# Editing an antibody Fv against an immunity protein 63 domain-containing protein

A tyrosine stands on a helix of the target, an immunity protein 63 domain-containing protein, where both chains of the starting antibody Fv meet it. Around it lie aromatic, aliphatic and charged side chains.

Target sequence: MATPYLEIHGKEYHFIVNERGTEIARKVTLSDDEILYWFVECGVVGLATKYAAMNSSPEKEFRDVYFRKQYSLMLSIKPEWATRKHKEFTEILSA

Starting design: VH: QVQLVQSGAEVKKPGASVKVSCKASGYTFTKYGIHWVRQAPGQGLEWMGYIAPRNGETKYNEKFRGKATMTSDTSASTAYMELSSLRSDDTAVYYCARDASWLFQFPYWGQGTTVTVSS VL: DIVMTQSPSTLSASVGDRVTITCKASQDIELGLAWYQQKPGKAPKLLISDASVLQSGVPSRFSGSGSGTEFTLTISSLQPDDFATYFCQQYFYPPFTFGQGTKLEIK

The predicted pose of the binder on its target:
Amino acid sequence: MATPYLEIHGKEYHFIVNERGTEIARKVTLSDDEILYWFVECGVVGLATKYAAMNSSPEKEFRDVYFRKQYSLMLSIKPEWATRKHKEFTEILSA
Amino acid sequence: QVQLVQSGAEVKKPGASVKVSCKASGYTFTKYGIHWVRQAPGQGLEWMGYIAPRNGETKYNEKFRGKATMTSDTSASTAYMELSSLRSDDTAVYYCARDASWLFQFPYWGQGTTVTVSS
Amino acid sequence: DIVMTQSPSTLSASVGDRVTITCKASQDIELGLAWYQQKPGKAPKLLISDASVLQSGVPSRFSGSGSGTEFTLTISSLQPDDFATYFCQQYFYPPFTFGQGTKLEIK
């Protein structure tokens, strides 16, 4: 699957996703916190996806297990990132 | 600032019904769920269910299915709970509470509505 | 239903004391636990979310800890304003259940 990597161009952090030799996404930031969040988020999404696939059921919907697991993983790493993830999911659900 | 204001105390006879209102202000009403929690005299707190004002979706504690009906009016930023076929053991304080969206902790509560059912 | 059991049911203490209230869940609820304070005639007030996250405006003498099935609320130096009833609540899986409460009384 696509694995993101970092390029540094002067003061810019470039978050790059390649799939089979083709660049499919690029995000740029000057912020240390933002670039770290993006990379950590990739790992959190991967772990939460596997967890939800193994722990969802008719009584516990995949999405709910997935969101909650991402939130709890972020909380264990950096509470500010958990707050951010909570806001992001709130916006998705209210759209 | 977030505020939930509930309708006033009610005294009812067995067999009647009551509809409690919860008017929300200080936030986007459709962004968060409204939950109902009861507290019988001298007892603890009991979750009754919620309504999502965005689409009217409800989820009930099975204990209260058929007893409680939860609705909302988005144009009035108001949630409602109707209790039917009242019995004396429905005497309690009924709270509305706003959740944290998909996390069902309750950072904001109404002041409570006392419903007294007596013959 | 997930049963939340608090201990003690009643706690007598003096101003300045350190007090600890325990909440046990009948099954693993991870970090899905909140603590509330309720004074007579008032709605509950959220103190702590996610087992340990102090809410804005809550004094730092309040702290929470635990995960899984065992959780504690600690007040490091009891103040007159802290005499109230305390409830834990799980929000991991519906129905969202509360502990039976702990009444904290002045000795």

Every structure here, and every verdict on binding, is computed rather than measured. Numbering runs sequentially along each chain and follows no antibody scheme. Binder residues are marked heavy-chain or light-chain, and each variant is built on the best design so far, called the working design.

## Heavy-chain R54T and W102L

Heavy-chain R54, in CDR-H2, hydrogen-bonds to the backbone of target L93. Heavy-chain W102, in CDR-H3, sits in a pocket of target F67, R68, Y71, H86, F89 and L93, and bonds to the H86 backbone. Is the interaction likely to be reinforced by R54T with W102L?

No, it is predicted to be severely undermined, and both edits are dropped. Neither new side chain can be placed reliably. Threonine probably lacks arginine's reach and leucine the breadth of an indole ring, but the two effects cannot be separated.

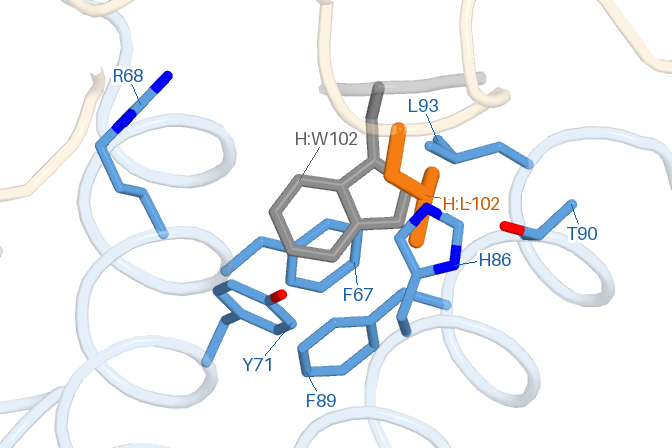
Heavy-chain W102L is laid onto the earlier pose, with the old side chain gray, the new one orange, and target residues including F67, Y71 and F89 blue. These views use one predicted model apiece and draw its polar contacts as dashes; the text counts only contacts that most of the models share.

## Heavy-chain L103V

Next along CDR-H3, heavy-chain L103 rests against target Y71 and H86. Would the L103V variant hurt the binder's grip?

Yes, it is expected to weaken binding, so leucine stays. The variant's pose is uncertain. Valine is shorter and branches nearer the backbone, so it may fall short of the target's rings.

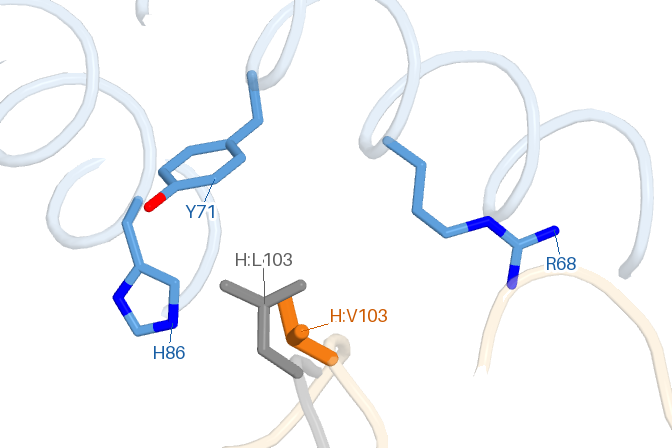
Heavy-chain L103V is shown with target R68, Y71 and H86.

## Light-chain F92M

Light-chain F92, in CDR-L3, only grazes target K60 and R68. Is the F92M variant an improvement over the working design?

No, its predicted binding is on par, and phenylalanine remains. Methionine does settle against target R68, but the cost of ordering a flexible side chain may offset that contact.

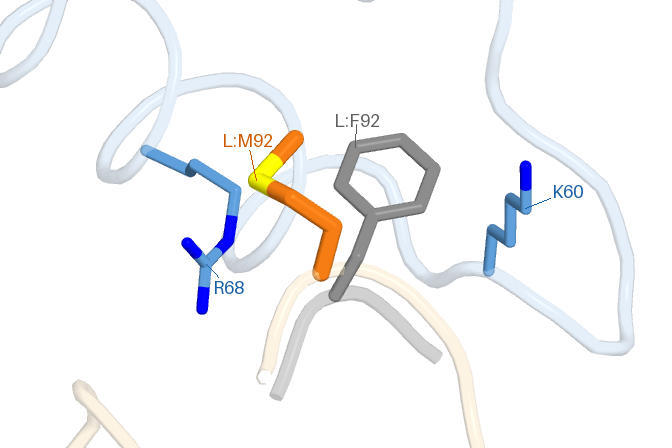
Light-chain F92M appears beside target K60 and R68.

## Heavy-chain K31L, R54M and L103S

Heavy-chain K31, in CDR-H1, forms a salt bridge with target E91 and lies along T90 and S94. Heavy-chain R54 bonds to the target's L93 backbone, while heavy-chain L103 meets target Y71 and H86. Can you tell whether K31L, R54M and L103S together damage the interface?

Yes, modelled binding suffers, and the set is discarded. No dependable pose emerges. Leucine cannot form the salt bridge, methionine lacks arginine's hydrogen-bond donors, and serine offers little nonpolar surface, so any of them could contribute.

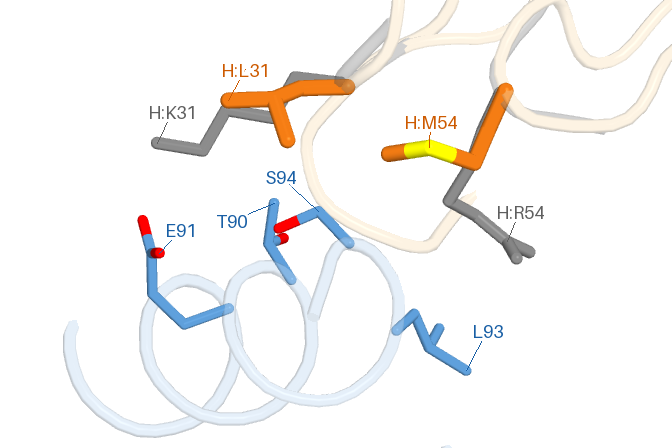
Heavy-chain K31L and R54M are overlaid on the earlier pose near target T90, E91, L93 and S94.

## Light-chain Y93H

Light-chain Y93, in CDR-L3, leans on E59 and K60 in a target loop. Does binding survive Y93H intact?

Yes, it is predicted to stay about the same, and the working design keeps tyrosine. Histidine touches target E59 and hydrogen-bonds to it but gives up the packing against K60, apparently an even trade.

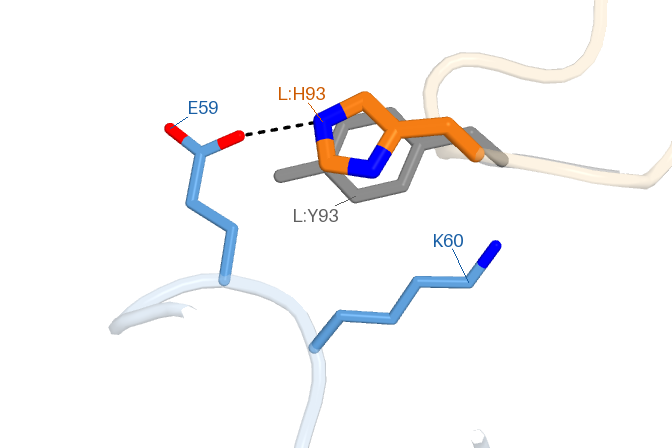
Light-chain Y93H is drawn with target E59 and K60.

## Heavy-chain D99H and A100R

In CDR-H3, heavy-chain D99 makes no lasting contact with the target, and heavy-chain A100 bonds through its backbone to target H86. How would you characterise the impact of D99H with A100R on the bound state?

The computed bound state is destabilised, and neither edit is kept. With no reliable pose, the cause is open. Arginine may crowd a spot suited to alanine, or losing aspartate may change the loop's shape.

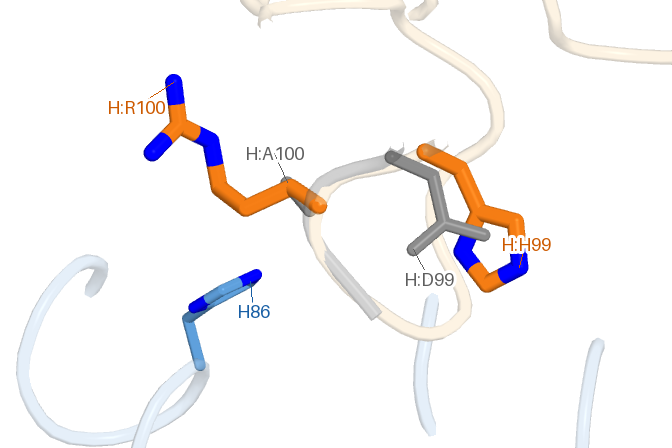
Heavy-chain A100R and D99H are shown with target H86.

## Light-chain D50Y

Light-chain D50, in CDR-L2, hydrogen-bonds to target Y71, the tyrosine that both chains meet, and sits against Y71 and L75. Is D50Y likely to reinforce the interaction?

No, it is predicted to undermine it, and aspartate stays. The new ring has no settled position. A small carboxylate is a good partner for a tyrosine hydroxyl, and a bulkier replacement probably spoils that fit.

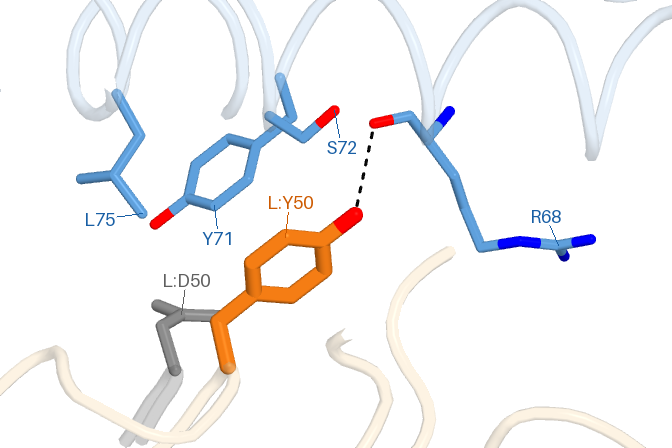
Light-chain D50Y appears among target R68, Y71, S72 and L75.

## Light-chain Y93P

Light-chain Y93 still lies against target E59 and K60. Would the Y93P variant hurt the binder's grip?

No, the modelled grip improves, and Y93P enters the working design. Proline touches target K60, while neighbouring light-chain F92 now presses against target K60, D64 and V65. Proline restricts the backbone, so it may help by positioning its neighbour in this version of the interface.

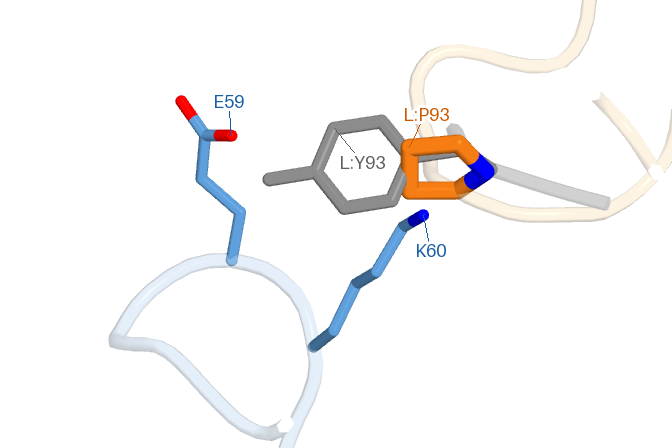
Light-chain Y93P is shown beside target E59 and K60.

## Heavy-chain Y32H, S101V and F104Y

Heavy-chain Y32 in CDR-H1 and S101 in CDR-H3 both touch target T90, whereas heavy-chain F104 has no persistent target contact. Is the variant with Y32H, S101V and F104Y an improvement over the working design?

No, it is a predicted step backward and is set aside. Valine still meets target T90, but neither the histidine nor the new tyrosine holds a contact. Heavy-chain K31 loses its salt bridge to target E91, and heavy-chain W102 switches its hydrogen bond from the target's H86 backbone to T90. This suggests that the loops shift, though no single edit can be blamed.

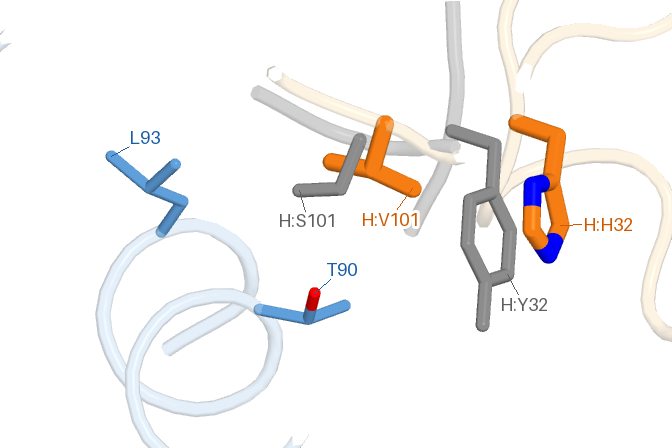
Heavy-chain S101V and Y32H are drawn with target T90 and L93.

## Heavy-chain W102V

Heavy-chain W102 spans the pocket of target F67, R68, Y71, H86, F89 and L93. Can you tell whether W102V damages the interface?

Yes, binding is expected to suffer, so the edit is dropped. Valine reaches only target F67 and L93, and the bond to the H86 backbone is gone. It is probably too small to fill this largely aromatic pocket.

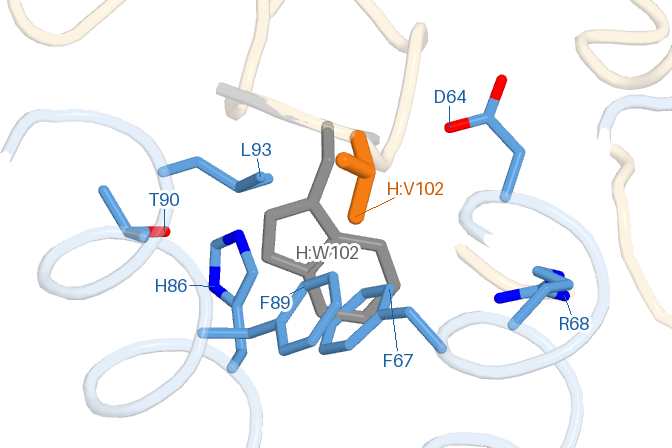
Heavy-chain W102V is shown among target residues including F67, H86, F89 and L93.

## Heavy-chain W102F and light-chain L31I

Heavy-chain W102 both occupies that pocket and bonds to the target's H86 backbone. Light-chain L31, in CDR-L1, just brushes target S72. Does binding survive W102F with L31I intact?

Yes, and it is predicted to improve, so both edits are carried forward. Phenylalanine keeps all of tryptophan's packing partners without the hydrogen bond, and isoleucine sits more firmly against target S72. The credit cannot be divided, but an aromatic ring seems to matter more in the pocket than that bond does.

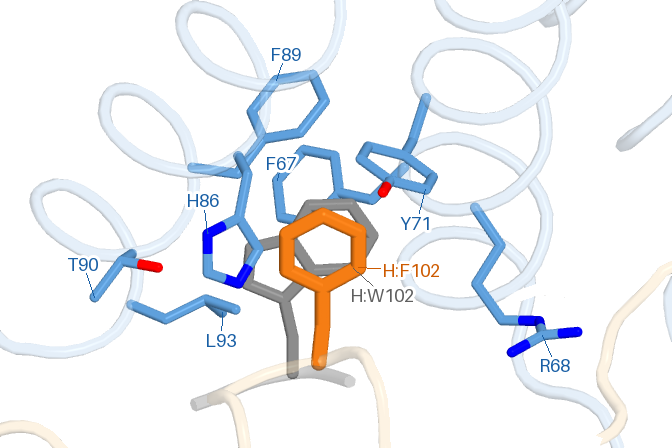
Heavy-chain W102F is shown among target residues including F67, Y71, H86 and F89.

## Heavy-chain F104Y

Heavy-chain F104, in CDR-H3, has no regular partner on the target. How would you characterise the impact of F104Y alone on the bound state?

The modelled bound state is stabilised, and the edit joins the working design. Tyrosine just reaches target D64. Its hydroxyl may suit that carboxylate, although so faint a contact is an incomplete explanation. The same edit belonged to an earlier losing trio, which shows how a combination can conceal a useful change.

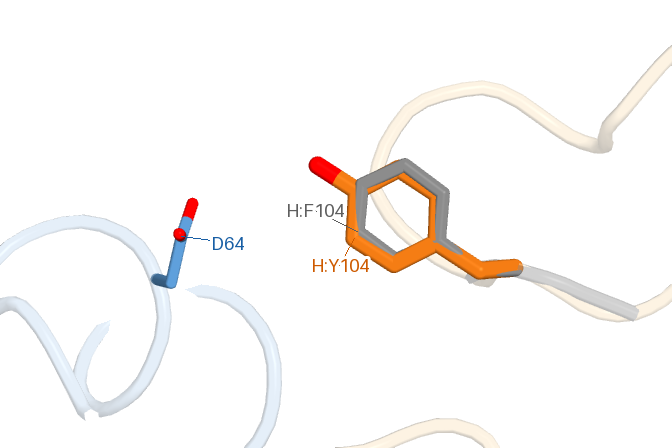
Heavy-chain F104Y appears with target D64.

## Light-chain D50R

Light-chain D50 retains its hydrogen bond to target Y71 and its contact with L75. Is the interaction likely to be reinforced by D50R?

No, the prediction is that it is badly undermined, and the edit is rejected. The pose cannot be trusted. Arginine reverses the charge, adds length and removes a hydrogen-bond acceptor. Together with D50Y, this suggests that the position needs a compact acceptor.

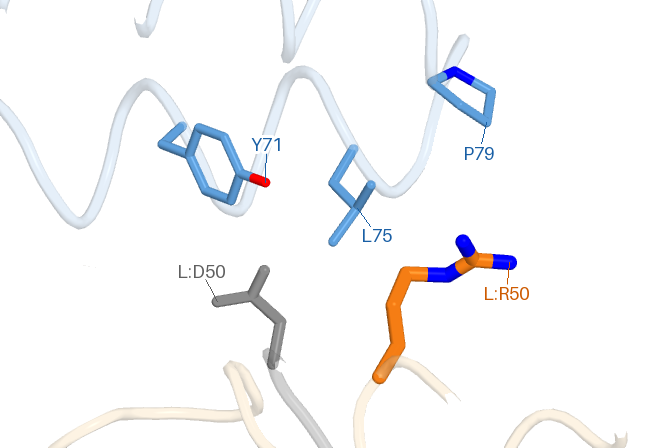
Light-chain D50R is drawn with target Y71, L75 and P79.

## Light-chain P93Y

In the working design, light-chain P93 now contacts both E59 and K60 of the target. Would restoring tyrosine with P93Y hurt the binder's grip?

No, computed binding holds about steady, and proline stays. Tyrosine touches the same residues. Light-chain F92 loses its packing against target K60, D64 and V65 but gains a hydrogen bond from its own backbone to K60, which may compensate. Proline's earlier advantage thus seems to depend on the surrounding sequence.

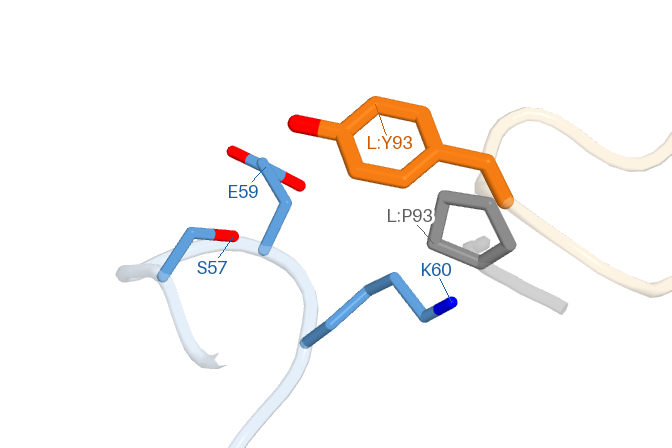
Light-chain P93Y is shown with target S57, E59 and K60.

## Heavy-chain F102A and light-chain I31V

Heavy-chain F102 fills the target's aromatic pocket, and light-chain I31 rests on target S72. Is the variant with F102A and I31V an improvement over the working design?

No, it is a large step backward in predicted binding, and both edits are dropped. Alanine retains only target F67 and F89, while valine scarcely reaches S72. The emptied pocket is the likelier cause, given W102V, but this pair does not isolate it.

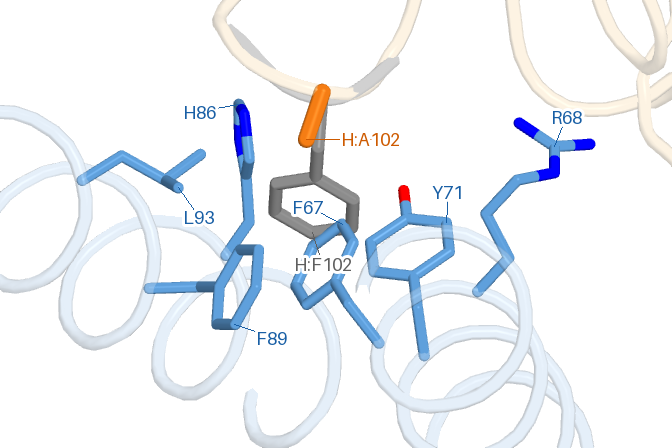
Heavy-chain F102A appears among target F67, R68, Y71, H86, F89 and L93.

## Heavy-chain R54Y, S101F and Y104W

Heavy-chain R54 now bonds to the backbone of target L93 and A95 and lies against S94. Heavy-chain S101 meets target T90, and heavy-chain Y104 skims target D64. Can you tell whether R54Y, S101F and Y104W together damage the interface?

Yes, binding is predicted to suffer greatly, and the working design stands. None of the new rings can be located with confidence. Crowding is plausible, especially where phenylalanine replaces serine, as is the loss of arginine's hydrogen bonds.

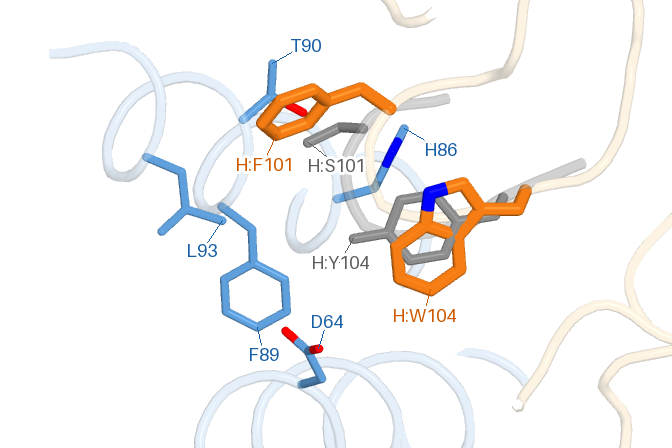
Heavy-chain S101F and Y104W are drawn with target D64, H86, F89, T90 and L93.

## Heavy-chain A52K and Q105Y with light-chain P93T

Heavy-chain A52 in CDR-H2 and Q105 in CDR-H3 make no sustained target contact, while light-chain P93 touches target E59 and K60. Does binding survive A52K, Q105Y and P93T intact?

Yes, and modelled binding improves, so all three are kept. Threonine lies against target K60 and hydrogen-bonds to it, while the new lysine and tyrosine lightly touch target D64 and H86, respectively. Elsewhere, heavy-chain S101 gains a hydrogen bond to target T90, heavy-chain Y104 gains one to target D64, and heavy-chain L103 reaches target R68. These gains may outweigh the packing that light-chain F92 loses against target K60, D64 and V65, though no one edit can claim the result.

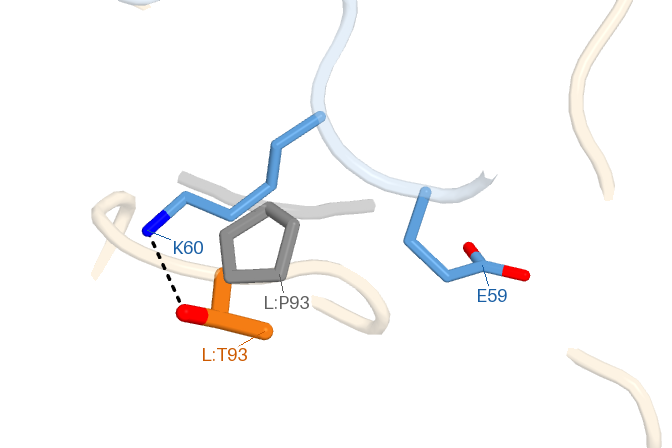
Light-chain P93T is shown beside target E59 and K60.

## The resulting design

This last variant is the best overall and is predicted to bind far better than the start. It carries heavy-chain A52K, W102F, F104Y and Q105Y, with light-chain L31I and Y93T.

Final design: VH: QVQLVQSGAEVKKPGASVKVSCKASGYTFTKYGIHWVRQAPGQGLEWMGYIKPRNGETKYNEKFRGKATMTSDTSASTAYMELSSLRSDDTAVYYCARDASFLYYFPYWGQGTTVTVSS VL: DIVMTQSPSTLSASVGDRVTITCKASQDIEIGLAWYQQKPGKAPKLLISDASVLQSGVPSRFSGSGSGTEFTLTISSLQPDDFATYFCQQYFTPPFTFGQGTKLEIK

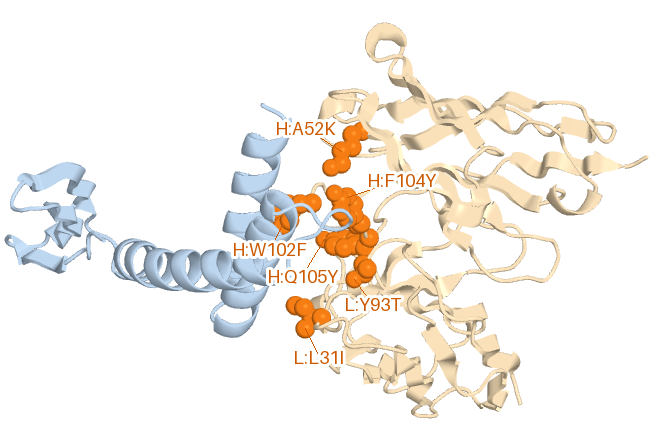
The whole final complex shows the target in pale blue and the binder in pale orange, with side chains that differ from the start as orange spheres.

## What this target wants from a binder

The predictions favour an aromatic ring at heavy-chain 102, filling the pocket of target F67, R68, Y71, H86, F89 and L93. Phenylalanine is sufficient there. They also favour flanking target Y71 with leucine at heavy-chain 103 and a compact hydrogen-bond acceptor, aspartate, at light-chain 50.

Around this core, the preferred contacts are mostly polar. Tyrosine at heavy-chain 104 helps on its own and ends up bonded to target D64. The best model also pairs heavy-chain K31 with target E91, heavy-chain R54 with the target's C-terminal backbone, heavy-chain S101 with target T90, and light-chain E30 with target Y51 and K69, and it sets light-chain I31 against target S72. No variant tests any of these alone. Light-chain 92 and 93 are more forgiving, and the best choice at 93 appears to depend on context.

The predictions argue against smaller aliphatic residues at heavy-chain 102, a shorter side chain at heavy-chain 103, and a bulky or positive one at light-chain 50. On the weaker evidence of combined edits, they also favour keeping heavy-chain 100 and 101 small and leaving the long, basic side chains of heavy-chain K31 and R54 in place.